# Side-chain recognition between a nanobody and an actinomycete cell entry protein

The site on this cell entry protein from Actinomycetes posed a problem of mixed chemistry. Its helices and loops placed aromatic rings and other nonpolar groups beside acidic and basic side chains, and a nanobody had to accommodate both kinds of surface.

Target sequence: MEKDRVLAFNERNIAEFRSRGGKLGSPFEGAPVLLLTTTGAKSGRQRTSPMMYLPDGDRIIVFASNEGKDTHPSWYHNLRAHPSAVVEVGTETYPVDATEITGAEHDRLYAIQAERYPGFAAYRERTDRVIPVIALTRAEG

Starting nanobody: QVQLQESGGGLVQAGGSLRLSCAVSGITFSFANMYWYRQAPGKQRELVAIIFTFGFTKYADSAKGRFTISRDNTKNTVYLQMDNLKPEDTAVYYCNAITFFGQYWGQGTQVTVSS

Predicted complex (target, then binder):
């Protein structure tokens, strides 16, 4: 089942991330990665997902590419419902507030990521869905 | 040096079957999205089927119920089983892979379905 494979992938990467000070190998190949923990939109349960990020000053940018599928990833729906989350970056863990970026800024940030990782250009090409771009800003507790 | 090599094409009569294979090297295959596209003479390249990293599949309307995409991560190979072939399925079939780091195309394999 795809869900079971995704869960196993996430569990392996979460364990590696935490044991290696925030670094992951394949398939991320040393790219900047974080763990994002969101609150399930219906269940209320915490969900932790590894993903690439783009640093942008004091904020972190993540991309809801979902491998170019025609549906948004669960973590995006979770942030729409509850725009507070927790990130692990390196060895640091802290709360963040999520803001969706649209318009010209969306296009600019997406283009930066696609230049760094050309697969992101291919993901956008393979779907009619506008891939969401989310800014994560450190929240004060 | 990423390589995608299609095989299994050929001439088949309408109603027949073929199985295409695409052997992949030079990428982490288990984390690649794999696609089959086709292009008939004078037409645009069109999607046939997708198999995503974790096994989710999608099919073009023309392929649903007749074609099956699958992958074997131990052999770094994606397959397209094509059943109940029609003359309209005549095309060059291309394998395509997408990873974080780029997209990659095979050279194609010809499928010809005679009436």
């Amino acid at each position: 089942m795809e869900k079971d494979r995704v869960l196993a992938f996430n569990e392996r990467n979460i364990a590696e991330f935490r044991s290696r000070g925030g670094k992951l190998g394949s398939p991320f190949e040393g790219a900047p990665v974080l763990l994002l923990t969101t609150t399930g939109a219906k269940s209320g349960r915490q969900r932790t997902s590894p993903m690439m990020y783009l640093p942008d000053g004091d904020r972190i940018i993540v991309f809801a590419s979902n491998e170019g599928k025609d549906t948004h990833p669960s973590w995006y729906h979770n942030l729409r419902a509850h725009p507070s989350a927790v990130v692990e970056v390196g060895t640091e863990t802290y709360p963040v507030d999520a803001t969706e970026i649209t318009g010209a800024e969306h296009d600019r940030l997406y283009a930066i990521q696609a230049e760094r990782y050309p697969g992101f250009a291919a993901y956008r090409e393979r779907t009619d869905r506008v891939i969401p771009v989310i800014a994560l800003t450190r929240a004060e507790g | 040096q990423v390589q995608l090599q299609e095989s299994g094409g050929g001439l088949v009569q309408a109603g027949g079957s073929l199985r295409l294979s695409c052997a992949v090297s030079g990428i982490t295959f288990s984390f690649a999205n794999m696609y089959w596209y086709r292009q008939a003479p004078g037409k645009q390249r069109e999607l046939v089927a997708i198999i995503f990293t974790f096994g989710f599949t999608k099919y073009a309307d023309s392929a649903k119920g007749r074609f099956t995409i699958s992958r074997d991560n131990t052999k770094n190979t994606v397959y397209l089983q094509m059943d109940n072939l029609k003359p309209e399925d005549t095309a060059v079939y291309y394998c395509n892979a997408i990873t974080f780091f780029g997209q990659y195309w095979g050279q194609g394999t010809q499928v010809t379905v005679s009436s």

All structures and effects described here were computed, not measured. Residues are numbered sequentially along each chain, without an antibody numbering scheme. Each variant was compared with the parent sequence, the best design up to that point.

## F31Y, F54W and F101G

Together, F31Y, F54W and F101G sharply diminished predicted affinity. In the parent, Phe31 had rested on target Phe9 and Pro27, Phe54 on the helix spanning target Glu2 to Phe9, and Phe101 on target Tyr117. The variant could not be placed reliably, so its contacts offered no explanation. The starting sequence was kept.

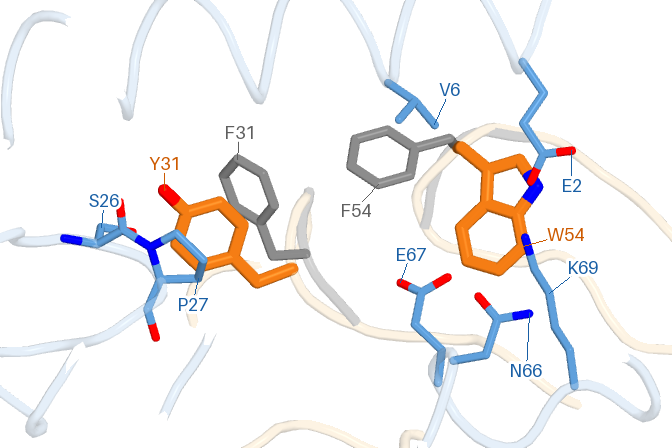
F54W and F31Y laid onto the earlier pose near target Val6, Pro27 and Glu67, with old side chains gray, new ones orange and target residues blue. Throughout, dashed lines are the polar contacts of just the one model drawn; the description keeps to bonds found in a majority of the models.

## T53I

T53I, in CDR2, was favorable for predicted binding. Threonine had hydrogen-bonded to target Glu67; isoleucine packed against it instead, and binder Phe31 also gained contact with it. Glutamate has nonpolar methylene groups behind its charge, and covering these may have been worth more than the hydrogen bond. This variant became the parent sequence.

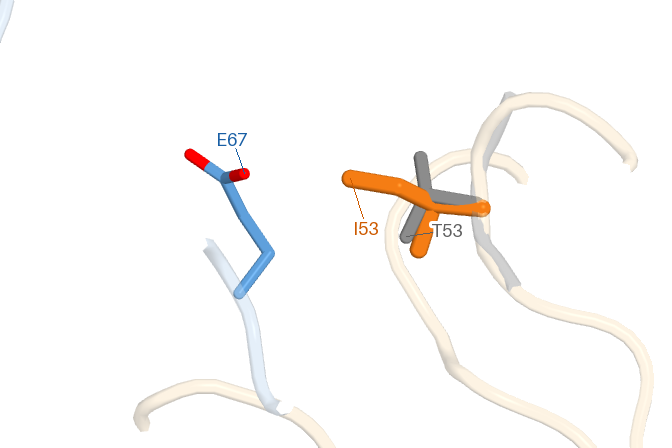
T53I beside target Glu67.

## I98T

I98T, in CDR3, made the modelled binder far less sticky toward the target. Isoleucine had lain against target Ala122, Tyr123 and Arg126, whereas the smaller threonine only hydrogen-bonded to Arg126. A polar contact apparently could not replace nonpolar coverage of this helix. Ile98 stayed.

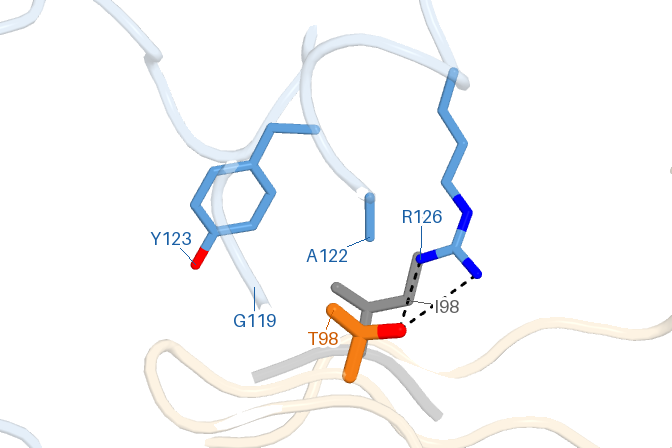
I98T with target Ala122, Tyr123 and Arg126.

## F31S, F54L and I98L

The combination of F31S, F54L and I98L lost heavily in predicted binding. Ser31 hydrogen-bonded to target Ser26 but gave up the ring's contacts with target Phe9 and Glu67. Leu54 no longer packed against target Glu2 or Arg5, while Leu98 kept isoleucine's partners and added target Gly119. Lost aromatic surface was a plausible cause, though no replacement was isolated. None was retained.

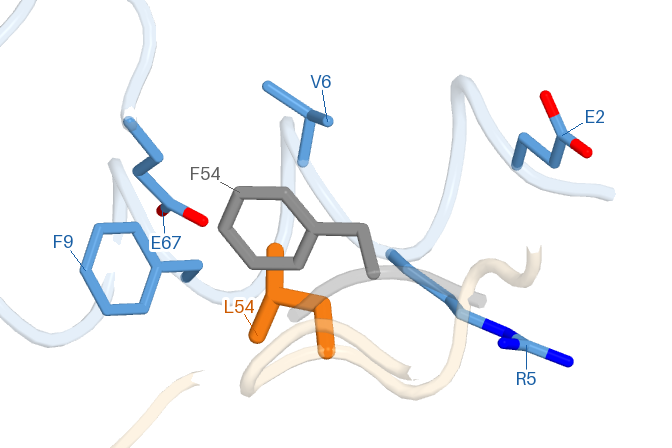
F54L with target Glu2, Arg5, Val6 and Phe9.

## F31L, F56Y and G102S

With F31L, F56Y and G102S, the nanobody was predicted to bind much more weakly. Leu31 still met target Phe9 and Pro27 but exchanged Glu67 for Phe28. Tyr56 lost phenylalanine's packing on target Lys69, and Ser102, like glycine, only grazed the target. Binder Phe100 also left target Pro27. The cost could not be apportioned, and the parent stood.

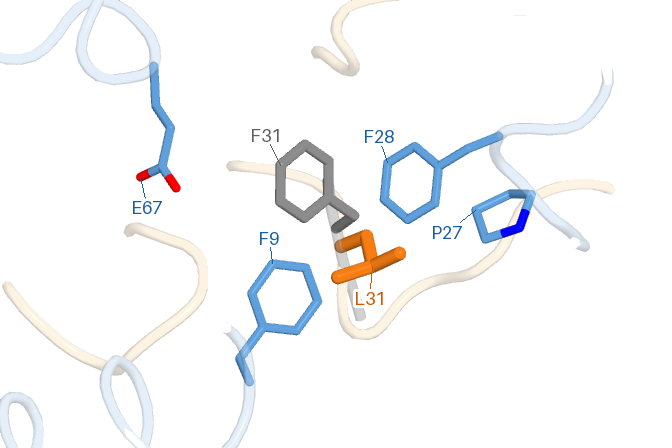
F31L among target Phe9, Pro27, Phe28 and Glu67.

## F52Y

F52Y left predicted affinity essentially unchanged. Both rings packed against target Lys69, and the added hydroxyl found no hydrogen-bonding partner on the target. The parent sequence kept Phe52.

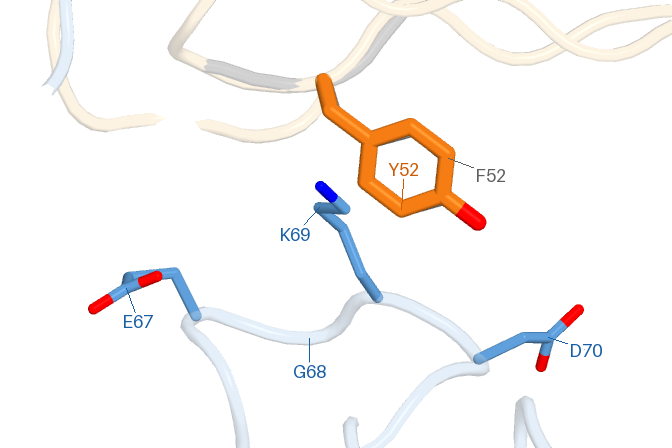
F52Y near target Glu67, Lys69 and Asp70.

## F54G, I98R and F100L

F54G, I98R and F100L were jointly very unfavorable in the prediction, and no dependable pose emerged. They removed the ring on target Val6 and Phe9, put a positive charge where isoleucine had met target Arg126, and shrank the side chain touching target Phe28, Met52 and Phe120. Any of these might have contributed; all were discarded.

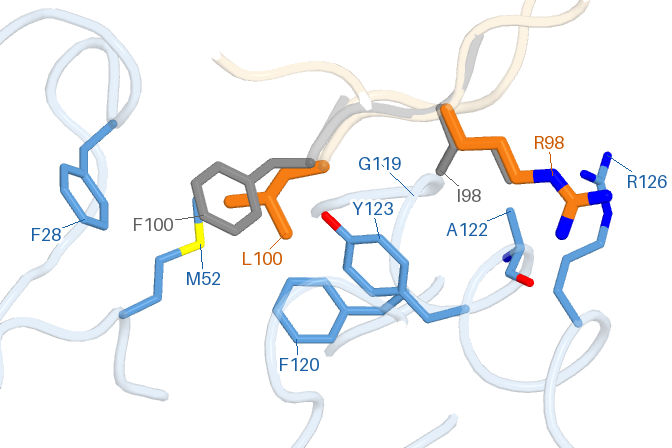
F100L and I98R laid onto the earlier pose near target Phe28, Met52, Phe120 and Arg126.

## F54Y

F54Y rendered the modelled binder less sticky. Tyrosine preserved the packing on target Glu2, Arg5, Val6 and Phe9 and the backbone hydrogen bond to Arg5, so the contacts did not explain the loss. Partly burying a hydroxyl may have carried a desolvation cost. Phe54 remained.

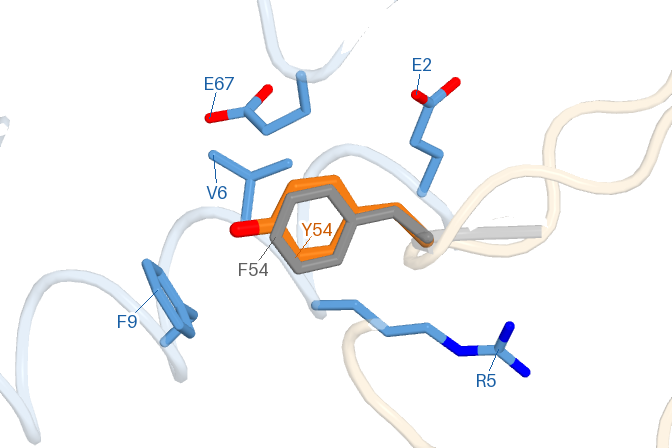
F54Y against target Glu2, Arg5, Val6 and Phe9.

## F31Y, N33S and F100P

F31Y, N33S and F100P came out ahead in predicted binding. In CDR1, Tyr31 kept target Phe9 and Pro27, traded Glu67 for Phe28 and hydrogen-bonded to Asn13. Ser33 hydrogen-bonded to target Glu67, whose backbone asparagine had bound. Pro100 shed most of phenylalanine's packing but retained target Met52 and the backbone hydrogen bond to target Gly119, while binder Phe101 reached target Pro27. Proline may have stiffened CDR3, but credit belonged to the set, which became the parent sequence.

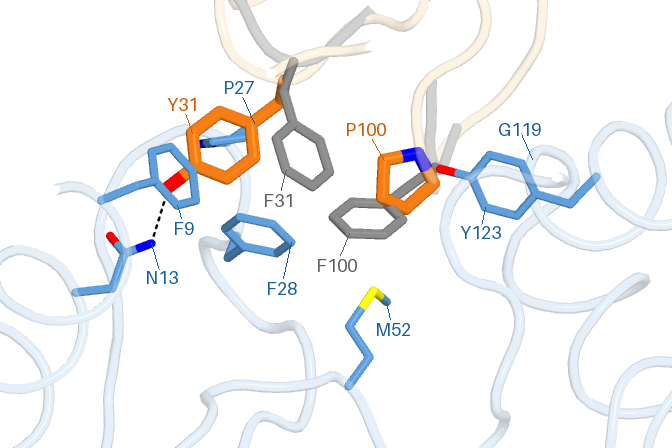
F100P and F31Y with target Phe9, Asn13, Pro27, Met52 and Gly119.

## F52Y, F56D and T99D

The variant carrying F52Y, F56D and T99D appeared a stronger binder in the model. Phe56 had by then only brushed the target; Asp56 formed a salt bridge with target Lys69, despite lying near the like-charged target Glu2. Tyr52 kept the packing on target Glu67 and Lys69, and position 99 stayed peripheral. The salt bridge was the likeliest explanation, although it was not tested alone. All three were carried forward.

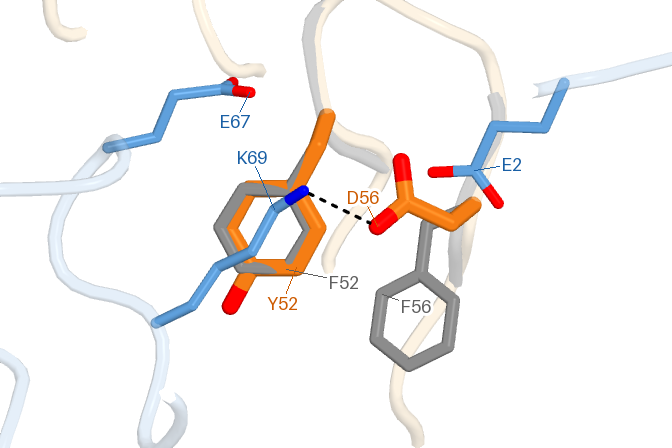
F52Y and F56D with target Glu2, Glu67 and Lys69.

## Y35S, Y52T and I53L

Y35S, Y52T and I53L together diminished predicted affinity. Ser35 replaced ring packing on target Arg126 with a hydrogen bond. Thr52 kept tyrosine's partners, and Leu53 added contacts with target Arg5 and Phe9. Elsewhere, binder Ser33 switched from target Glu67 to Arg126, and framework Tyr37 lost its packing on that arginine. Reduced aromatic cover may have outweighed the gains. The parent was retained.

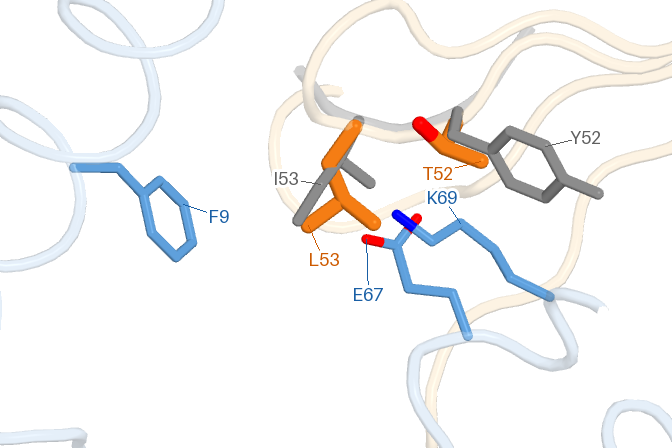
I53L and Y52T with target Phe9, Glu67 and Lys69.

## I98A, D99R and P100A

I98A, D99R and P100A were strongly unfavorable for predicted binding. Ala98 lost isoleucine's packing and scarcely reached target Arg126. Arg99 gained a hydrogen bond to the backbone of target Pro27, and Ala100 added target Phe120 and Tyr123, but binder Tyr31 lost target Asn13 and Phe28. The result echoed I98T, suggesting that position 98 needed nonpolar bulk. The set was dropped.

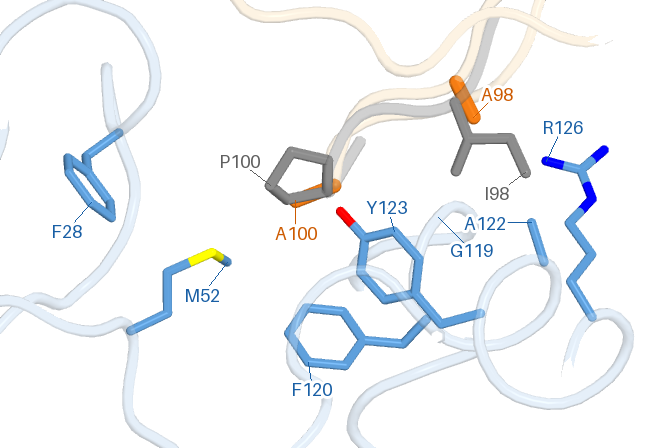
P100A and I98A with target Met52, Phe120, Tyr123 and Arg126.

## D56E

D56E made the modelled binder neither more nor less sticky. The longer glutamate preserved the salt bridge to target Lys69 and remained close to target Glu2, suggesting that charge mattered more than reach. Asp56 was kept.

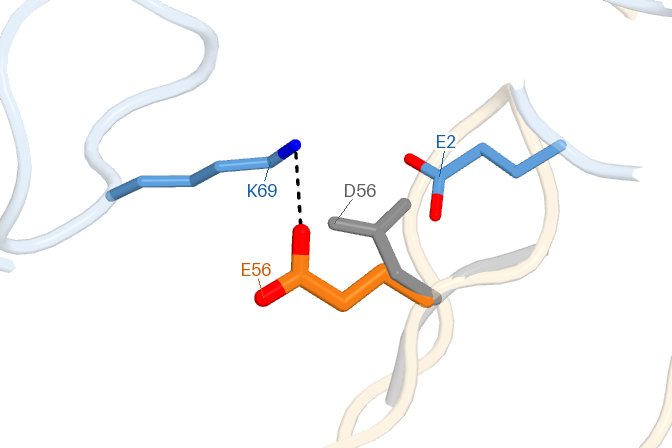
D56E with target Glu2 and Lys69.

## Y31I

Y31I was neutral for predicted binding. Isoleucine maintained the packing on target Phe9, Pro27 and Phe28 without the hydrogen bond to target Asn13. Neither that bond nor an aromatic ring therefore seemed essential here. The parent sequence kept Tyr31.

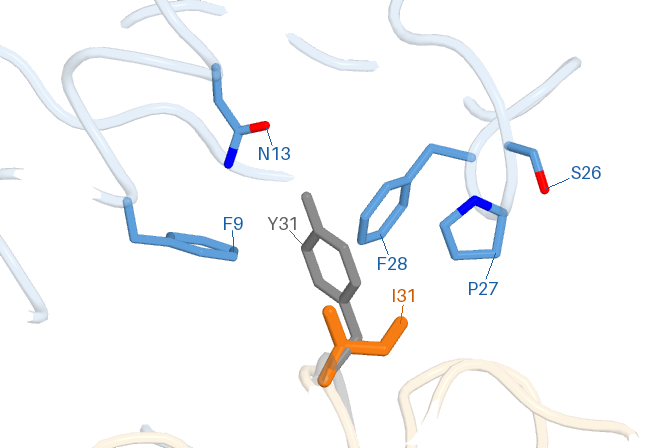
Y31I with target Phe9, Asn13, Pro27 and Phe28.

## I98M, D99N and P100H

With I98M, D99N and P100H, the nanobody appeared a weaker binder in the model. Met98 kept isoleucine's partners and Asn99 remained peripheral. His100 added packing on target Phe28, Phe120 and Tyr123, with hydrogen bonding to the last. These richer contacts did not explain the decline, which might have reflected greater flexibility. The parent stood.

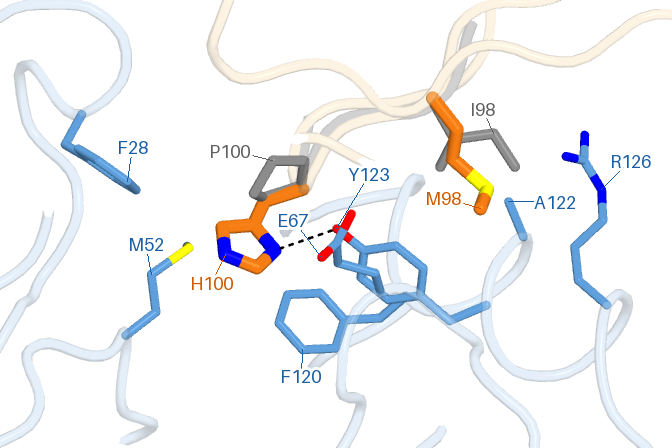
P100H and I98M with target Phe28, Phe120, Tyr123 and Arg126.

## What the site asked of a binder

The best design carried F31Y, N33S, F52Y, T53I, F56D, T99D and F100P. It had a confidently modelled interface and far better predicted binding than the starting nanobody.

Final sequence: QVQLQESGGGLVQAGGSLRLSCAVSGITFSYASMYWYRQAPGKQRELVAIIYIFGDTKYADSAKGRFTISRDNTKNTVYLQMDNLKPEDTAVYYCNAIDPFGQYWGQGTQVTVSS

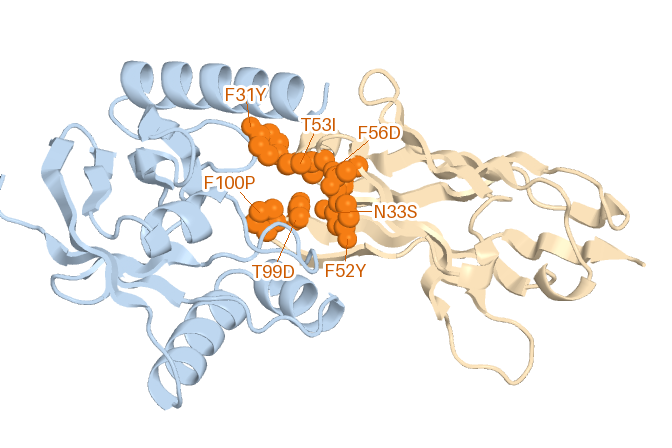
The final complex, with the target pale blue, the binder pale orange and side chains differing from the start as orange spheres.

The predictions favored nonpolar packing at several points: Phe54 on target Val6 and Phe9, Ile98 on target Ala122, Tyr123 and Arg126, and Ile53 against target Glu67. Binder position 31 accepted tyrosine or isoleucine over target Phe9, Pro27 and Phe28, and position 52 accepted phenylalanine or tyrosine beside target Lys69.

Among replacements adopted in groups, the predictions favored Ser33, an acidic residue at 56 facing target Lys69, and Pro100, whose backbone bound target Gly119. The final model also retained binder Tyr35, Tyr37, Asn96 and Gln103 around target Arg126, and a salt bridge from binder Lys58 to target Asp70.

The clearest things to avoid were a small polar residue at binder position 98 and an added hydroxyl at 54. Extra hydrogen bonds or contacts alone did not ensure stronger predicted binding.